# A mutation-by-mutation walk through a minibinder for the HSB-like chaperone

The target is the HSB-like chaperone from *Encephalitozoon*.

Target sequence: MGSPSRYFDIFGMKPSFAIDQDILKEKYFEISKKLHPDRPGLSFAGDTSIEEVNKAYDTLKNDLARARYLSNAKKLSVDKKFLEDVLEYEEAISNISSDEDERRVKEDLQRRIAQCKQHLGEEHLAKWGYYERLMKMLNKRKEQENRANVH

Starting binder sequence: EINKKGGMFLFPDFDDENFGFPVEKGDKIEAFESADDIADELEELLENDPEKAEEYLKKIGLELDENKSIKEIIKSAKFVPFDSSTIKQILQ

Predicted starting complex, target first:
């Protein structure tokens, strides 16, 4: 397993959670053009492939994926109390009865995710993943509600 | 895209008897982030201690296949997400 700097090195960026998304996108675009078989430039392709460049971009552009890449942790842990909280969130999402309830749960999850971004330890990375899953559950419920009479 | 491959997965702990499932250690629950991380760990172990790697494969319910590498076996394995039913079971 390599250093957690390789993907950043591909784009000439220092390893950091805080990044400029526009700069990352510009670097990705520049490198992708240089790896085209029709380009006369031969400056970058020796050590990397377009497949690796695409993987690096997809990883670094996503906040959670970037944070996990930087941590290089292979194991994640949470308290049992937190798992109880996850089940409570799932029940609350299941029982949403108004747009106000939905907004309250969504804003709470967004605050929790923001807190995880401020504290990038292994425990917070694990919690962040659960909060993202809960956000997906919330959004999927809304989509199913909008289709109302589907099964 | 990280959640595209599921949530939490089977938890191999090479230094603990609880292998292949989320492991309770005091007030904490540990699990690997992805199946790729599990595969990488077992490949590393295979290079350093092949007998131990084979024991772990058997403990997590994967069958040795003379026609497949351990990497191929791990990649074909199904790891389930750490979901609500698993959470309820752990909290009982």
């Amino acid at each position: 397993m390599g250093s957690p700097s390789r993907y950043f090195d591909i784009f000439g960026m220092k390893p950091s959670f805080a990044i400029d998304q526009d700069i990352l996108k510009e670097k990705y675009f520049e490198i992708s053009k240089k790896l085209h078989p029709d380009r006369p430039g031969l400056s970058f392709a020796g050590d990397t492939s377009i497949e690796e460049v695409n993987k690096a971009y997809d990883t670094l552009k996503n906040d959670l994926a970037r944070a996990r890449y930087l941590s290089n942790a292979k194991k994640l842990s949470v308290d049992k109390k937190f798992l109880e909280d996850v089940l409570e969130y799932e029940e609350a999402i299941s029982n949403i009865s108004s747009d106000e309830d939905e907004r309250r749960v969504k804003e709470d999850l967004q605050r929790r995710i923001a807190q995880c971004k401020q504290h990038l330890g292994e425990e917070h990375l694990a919690k962040w993943g659960y909060y993202e899953r809960l956000m997906k559950m919330l959004n999927k419920r809304k989509e199913q509600e909008n289709r109302a009479n589907v099964h | 895209e990280i959640n595209k491959k599921g949530g939490m997965f089977l938890f191999p702990d090479f230094d603990d008897e609880n292998f292949g499932f989320p492991v309770e250690k005091g007030d904490k629950i540990e699990a690997f982030e992805s199946a790729d991380d599990i595969a990488d760990e077992l490949e590393e172990l295979l290079e350093n201690d092949p007998e131990k790697a084979e024991e772990y494969l058997k403990k997590i319910g994967l069958e040795l296949d003379e026609n497949k590498s351990i990497k191929e076996i791990i990649k074909s394995a199904k790891f389930v997400p750490f979901d609500s039913s698993t959470i309820k079971q752990i909290l009982q």

Structures and outcomes alike were computed with a structure prediction model, not measured, and real binding may differ.

## Round 1: Leu91→Gln

The parent, meaning the best design so far, was here the starting design. Leu91→Gln put a polar side chain near the end of the binder's helix 4, and the variant was less likely to bind than the parent, by the model. In the parent, Leu91 lay against the target's Lys80, Leu83 and Glu84. The model could not place Gln91 dependably, so its new contacts cannot be read. Glutamine offers less hydrophobic surface to the target's Leu83, which may be part of the cost. The parent was unchanged.

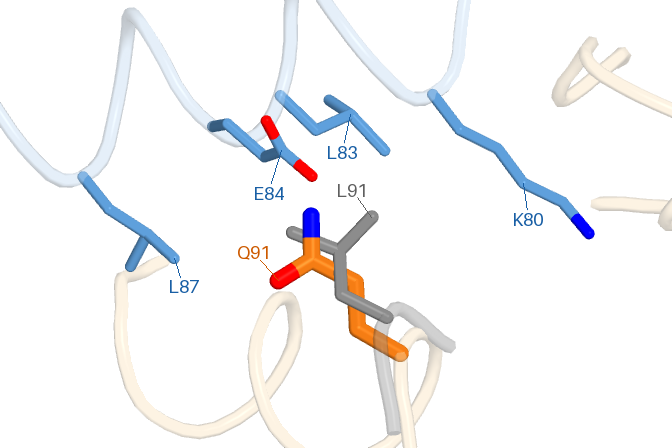
Leu91→Gln, with the old side chain in gray, the new one in orange and the target's Lys80, Leu83, Glu84 and Leu87 in blue. Only one of the repeated predictions is pictured each time, with dashes for its possible hydrogen bonds; the text follows the consensus of the predictions, so the two can differ.

## Round 2: Gly26→Trp

Gly26→Trp exchanged the smallest residue for the largest, in the binder loop between strands 2 and 3. The variant was inferior to the parent by the score. Gly26 had only grazed the target's Lys80, and the model gave no trustworthy position for Trp26. The likeliest explanation is size: a bulky indole had to fit where there had been no side chain at all. Glycine stayed in the parent.

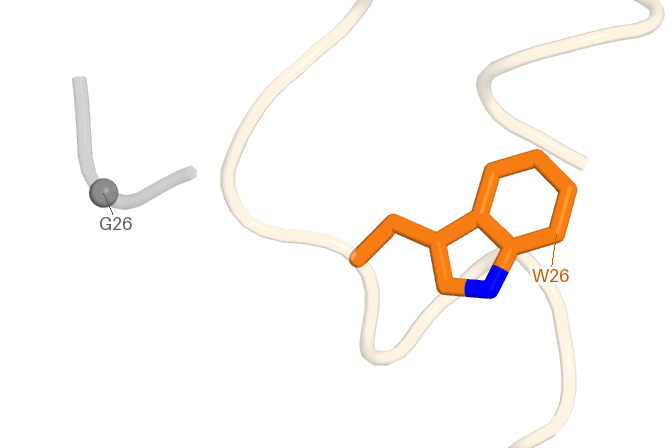
Gly26→Trp, with the variant laid onto the earlier design's pose and no target residue close enough to be drawn.

## Round 3: Gly7→Pro

This mutation, Gly7→Pro, sat in a loop near the binder's N terminus. By the model, the variant was about as likely to bind as the parent. Neither Gly7 nor Pro7 held a lasting contact with the target, which probably explains why the prediction hardly moved. The mutation was not carried forward.

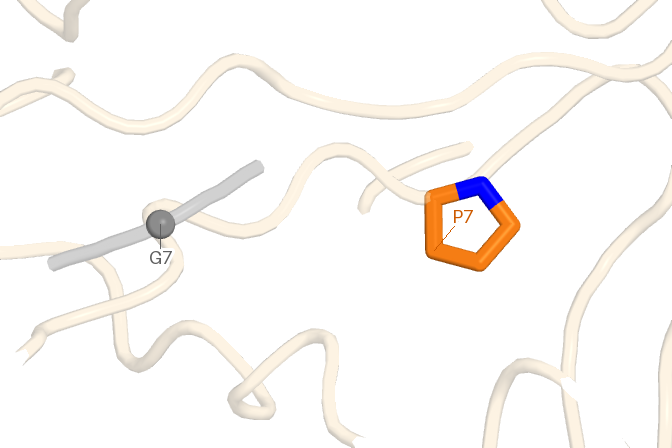
Gly7→Pro, with the old binder laid onto the new pose and no target residue close enough to be drawn.

## Round 4: Leu91→Phe

The second mutation at this helix 4 position, Leu91→Phe, kept the side chain hydrophobic but made it larger and aromatic. It too was less likely to bind than the parent, by the model. Leucine's contacts with the target's Lys80, Leu83 and Glu84 were again replaced by a side chain whose placement was uncertain. Hydrophobic character alone was therefore not enough here; leucine's more modest size may also matter. Leu91 remained.

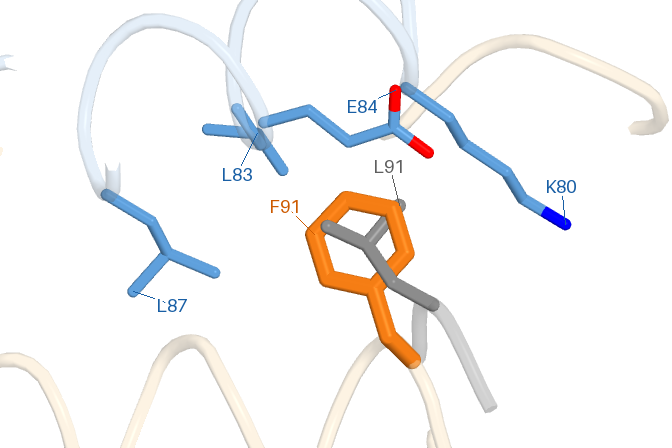
Leu91→Phe beside the target's Lys80, Leu83, Glu84 and Leu87.

## Round 5: Asn18→Glu + Ala31→Ser + Glu33→Ala

Three mutations were made together: Asn18→Glu in a loop, Ala31→Ser in strand 3, and Glu33→Ala in the loop just after that strand. The combination was superior to the parent by the score, and all three were carried forward.

Position 18 had no steady target contact before or after. Position 31 kept its backbone-to-backbone hydrogen bond with the target's Leu76. Glu33 had formed a salt bridge with the target's Arg68; Ala33 gave that up but still touched Leu76 and kept a backbone-to-backbone hydrogen bond with Lys74. The binder's pose also shifted. These contacts do not explain the gain, least of all the lost salt bridge, and no single mutation can be credited.

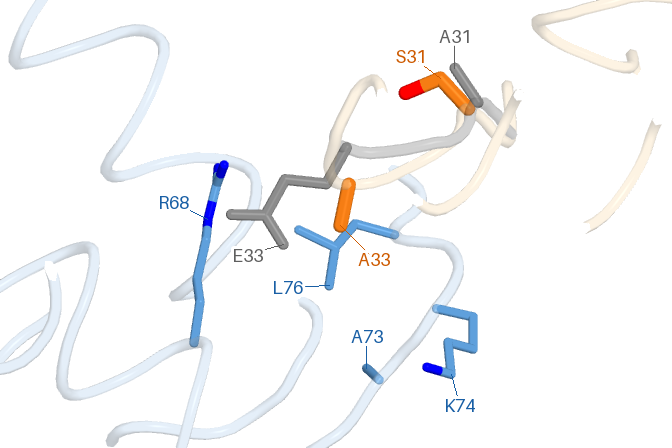
Glu33→Ala and Ala31→Ser near the target's Arg68, Ala73, Lys74 and Leu76.

## Round 6: Ile87→Leu

Ile87→Leu was a subtle change in helix 4, since the two side chains contain the same atoms and differ only in branching. Even so, the variant was much less likely to bind than the parent, by the model. Ile87 had rested against the target's Leu83 and Leu87, making a small hydrophobic cluster, whereas Leu87 of the binder had no reliable modelled position. Hydrophobicity and size were essentially unchanged, so the side chain's shape is the likelier culprit. Isoleucine was retained.

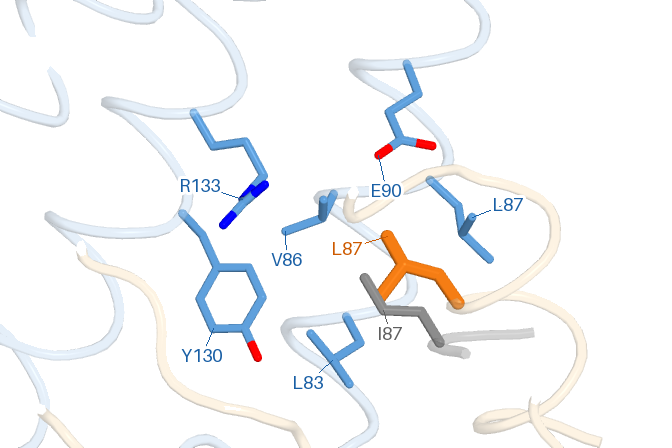
Ile87→Leu, shown with the target's Leu83, Val86, Leu87, Glu90, Tyr130 and Arg133.

## Round 7: Pro22→Val

Pro22→Val changed a residue in strand 2 of the binder. The new design was more likely to bind than the parent, by the model, and Val22 was carried forward.

Neither residue touched the target steadily, so any effect had to be indirect. The pose shifted, and the binder's Phe19 came to lie against the target's Arg68, Lys75 and Leu76. There were losses too: Lys28 left Val78, Glu30 left Ser77, and Ala33 lost its backbone hydrogen bond with Lys74. Phe19's new hydrophobic contact with Leu76 may have outweighed them.

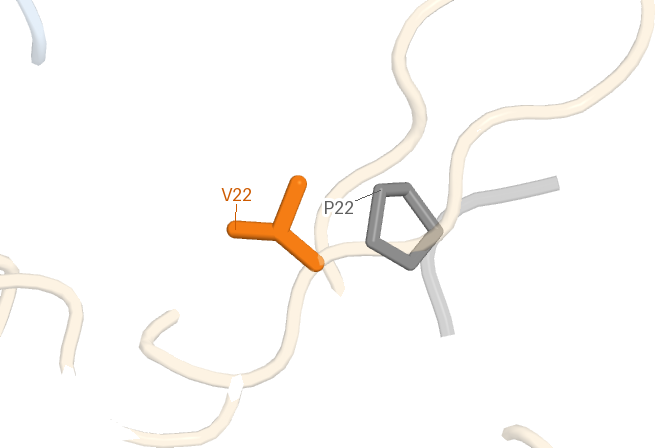
Pro22→Val, a position with no target residue close enough to be drawn.

## Round 8: Phe19→Leu + Glu30→Ser + Lys88→Phe

This round combined Phe19→Leu in a loop, Glu30→Ser in strand 3 and Lys88→Phe in helix 4. The triple variant was far inferior to the parent by the score.

In the parent, Phe19 covered the target's Arg68, Lys75 and Leu76, Glu30 formed a salt bridge with Lys75, and Lys88 lay along Leu87. None of the three replacements received a dependable position. Losing Phe19's broad aromatic face and Glu30's negative charge could each have hurt, but the round cannot separate them. None of the mutations was kept.

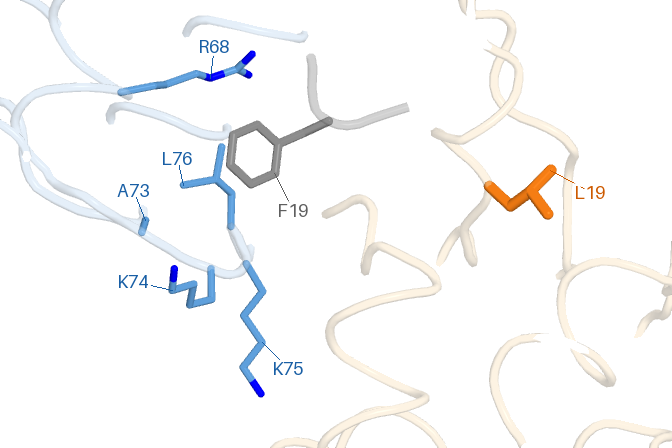
Phe19→Leu, laid onto the earlier design's pose, with the target's Arg68, Ala73, Lys74, Lys75 and Leu76.

## Round 9: Lys25→Phe

Lys25→Phe replaced a positive side chain with a neutral aromatic one in strand 2. The variant was superior to the parent by the score, and Phe25 was carried forward. Lys25 had sat close to the target's Lys75, a pairing of like charges, while Phe25 made no steady target contact. The improvement is thus better read as the probable relief of a repulsion than as the gain of a new contact.

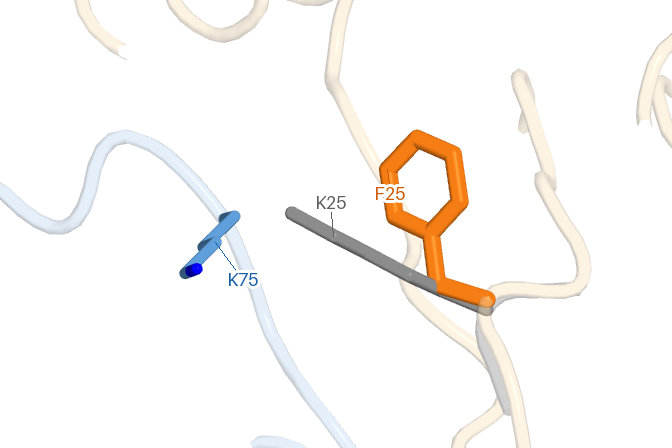
Lys25→Phe near the target's Lys75.

## Round 10: Phe14→Tyr

Phe14→Tyr added a hydroxyl group to an aromatic ring in one of the binder's loops. The score put the variant level with the parent. Position 14 had no lasting target contact with either residue, which fits the lack of change. Elsewhere, the binder's Glu30 regained contact with the target's Ser77, but without a visible benefit. Phe14 stayed.

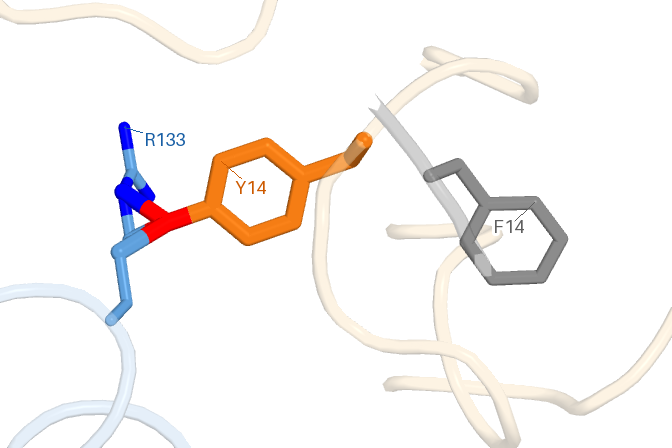
Phe14→Tyr, with the target's Arg133 drawn.

## Round 11: Glu18→Pro

Glu18→Pro tested, by itself, a loop position last changed in Round 5. The variant was much less likely to bind than the parent, by the model. Glu18 had only brushed the target's Arg68, and Pro18 had no steady contact.

The larger changes were nearby. Phe11 lost its contact with the target's Arg133, and Phe19 lost Arg68 and Lys75. Two gains, a hydrogen bond from Ser31's side chain to the backbone of Leu76 and a contact between Asp37 and Lys74, did not compensate. Losing a negative charge near the target's arginines may have contributed. Glu18 was kept.

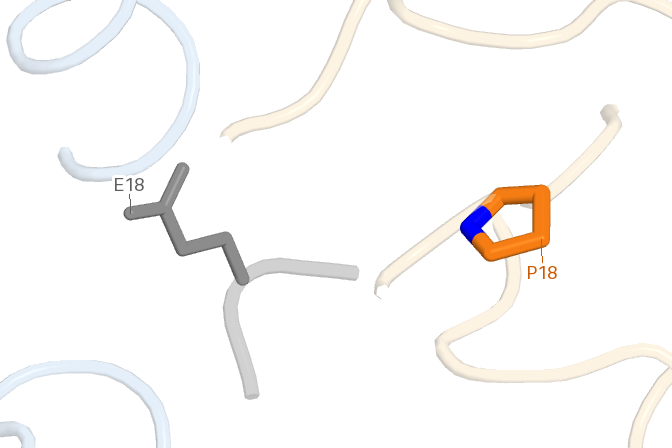
Glu18→Pro, with the old binder laid onto the new pose and no target residue close enough to be drawn.

## Round 12: Phe82→Trp + Ile87→Leu + Lys88→Met

Phe82→Trp, in the loop before helix 4, was joined by Ile87→Leu and Lys88→Met within the helix. The combination was inferior to the parent by the score.

Trp82 kept the target's Tyr130 and gained Arg133, but lost Leu83. Leu87 of the binder held on to the target's Leu83 and Leu87 and added Val86, and Met88 still touched Leu87. Glu30 also gained a hydrogen bond to Ser77. On the other side of the ledger, Phe11 lost Arg133 and Glu41 lost Lys75. Those losses may matter, but the blame cannot be divided among the mutations. The parent stood.

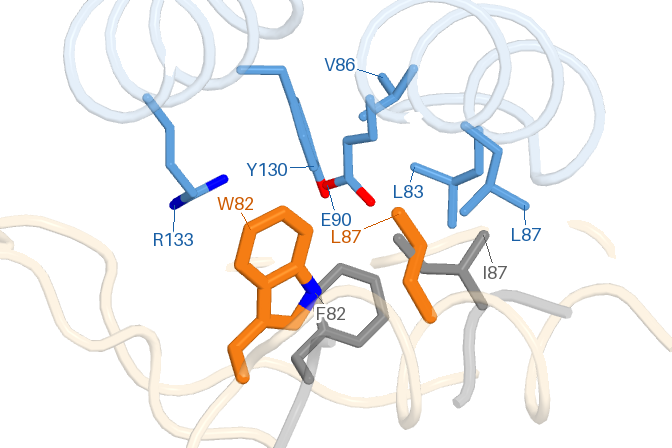
Ile87→Leu and Phe82→Trp with the target's Leu83, Val86, Leu87, Glu90, Tyr130 and Arg133.

## Round 13: Phe32→Tyr

Phe32→Tyr added a hydroxyl group at the end of strand 3. By the model, this variant and the parent were about equally likely to bind. Both rings lay against the target's Lys75, so the aromatic contact that probably matters was preserved. Glu30 gained a hydrogen bond to Ser77, again with no clear effect on the outcome. Phe32 remained in the parent.

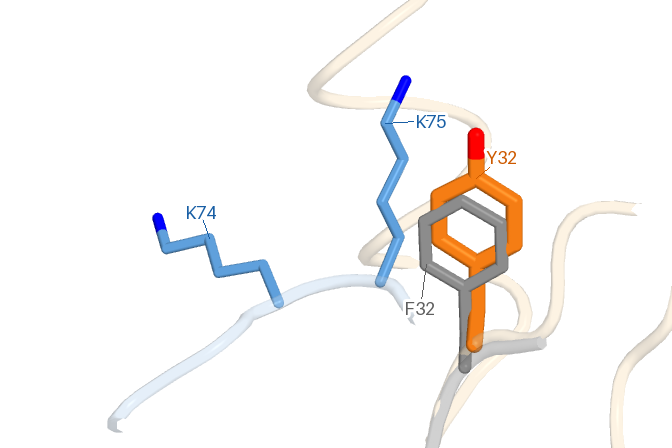
Phe32→Tyr against the target's Lys74 and Lys75.

## Round 14: Glu18→Asn + Ser31→Ala + Ile90→Leu

Here Glu18→Asn and Ser31→Ala, both reversions to the starting residues, were combined with Ile90→Leu in helix 4. The result was much less likely to bind than the parent, by the model.

Asn18 moved against the target's Ala65, and Ala31 kept the backbone pairing with Leu76. Ile90 had touched Lys80 and Leu83; Leu90 merely skimmed Lys80. Phe11 also lost Arg133, and Phe19 lost Lys75 and Leu76. The thinner hydrophobic contact is a reasonable suspect, though no one mutation can be held responsible. All three were dropped.

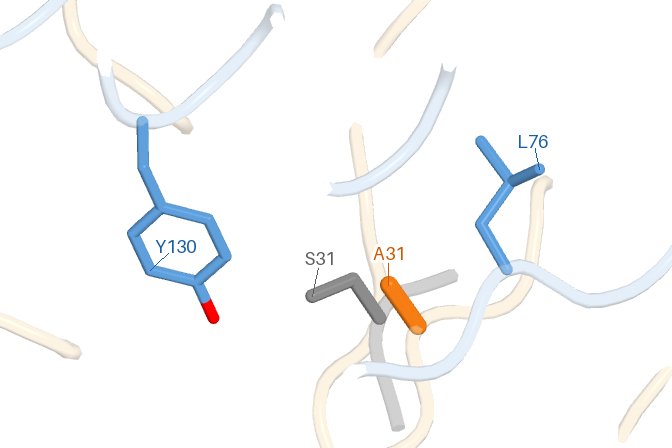
Ser31→Ala, with the target's Leu76 and Tyr130.

## Round 15: Glu18→Asn + Val22→Pro + Ser31→Ala

This set, Glu18→Asn, Val22→Pro and Ser31→Ala, returned three positions to their starting residues. The variant was far inferior to the parent by the score. None of the three had a firmly modelled position, so even the fate of the backbone hydrogen bond between residue 31 and the target's Leu76 is unclear. The contacts offer no explanation, and the effects cannot be separated. The parent kept Glu18, Val22 and Ser31.

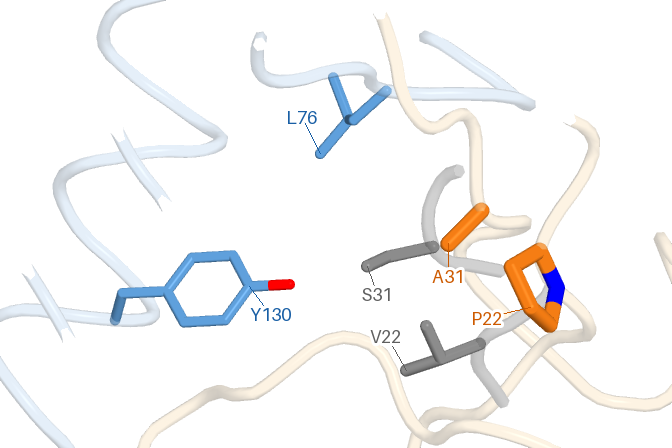
Ser31→Ala and Val22→Pro, with the target's Leu76 and Tyr130.

## Round 16: Glu30→Thr

Glu30→Thr replaced a charged side chain in strand 3 with a smaller, polar, neutral one. The variant was more likely to bind than the parent, by the model, and Thr30 was carried forward. Glu30 had touched the target's Lys75 and formed a salt bridge with it. Thr30 kept the contact, gave up the salt bridge and gained a hydrogen bond to Ser77. A compact polar side chain may simply suit this spot between Lys75 and Ser77 better.

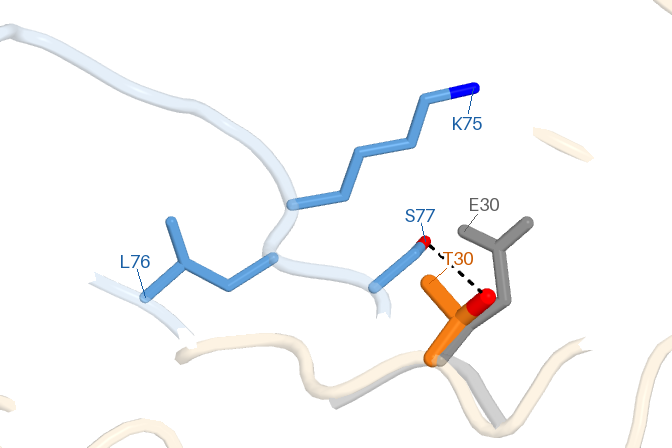
Glu30→Thr beside the target's Lys75, Leu76 and Ser77.

## The final design

The design from Round 16 was the overall best, and much more likely to bind than the starting design, by the model. It carried Asn18→Glu, Pro22→Val, Lys25→Phe, Glu30→Thr, Ala31→Ser and Glu33→Ala.

Final binder sequence: EINKKGGMFLFPDFDDEEFGFVVEFGDKITSFASADDIADELEELLENDPEKAEEYLKKIGLELDENKSIKEIIKSAKFVPFDSSTIKQILQ

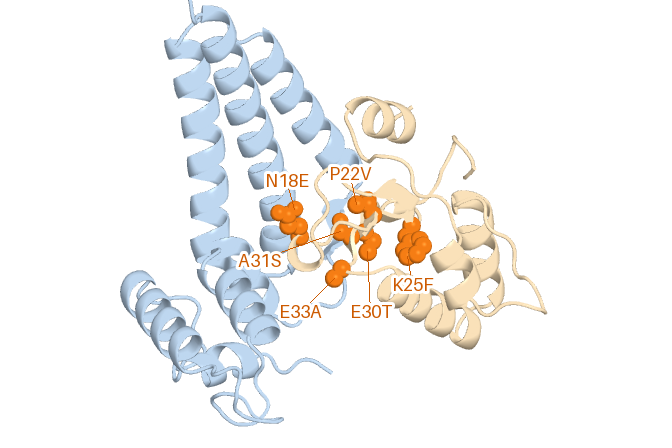
The whole final complex, with the target in pale blue, the binder in pale orange and the side chains that differ from the start as orange spheres.

## What this target wants from a binder

The predictions favor a hydrophobic face on helix 4, set against the target's Leu83 and Leu87. Leu91 is best left alone, since glutamine and phenylalanine both did worse. Ile87 also looks demanding: leucine did far worse alone and appeared again in a losing combination. Ile90 belongs to the same face, but its one replacement was tested only alongside others.

Strand 3 pairs its backbone with the target's Leu76 and Val78. Within it, position 30 favors threonine over glutamate, while position 32 accepts either phenylalanine or tyrosine against Lys75. Next door, Gly26 should stay small.

The target's Arg68, Lys74, Lys75, Lys80, Arg133 and Lys136 make its surface strongly positive. Acidic residues are natural partners: in the final model, Glu18, Glu24 and Glu41 form salt bridges with Lys136, Lys80 and Lys75. Glu18 has the best support, because proline there did far worse alone, and asparagine appeared in two failing combinations. A lysine facing Lys75 is best avoided, as Lys25→Phe suggests. Yet more negative charge is not always better, since glutamate gave way to threonine at position 30 and, within a combination, to alanine at position 33.

Phe19 appears to anchor the loop over Arg68, Lys75 and Leu76, although its only replacement came in a group. Finally, residues without target contacts can still matter: valine was favored over proline at position 22, apparently through a shift in the whole pose.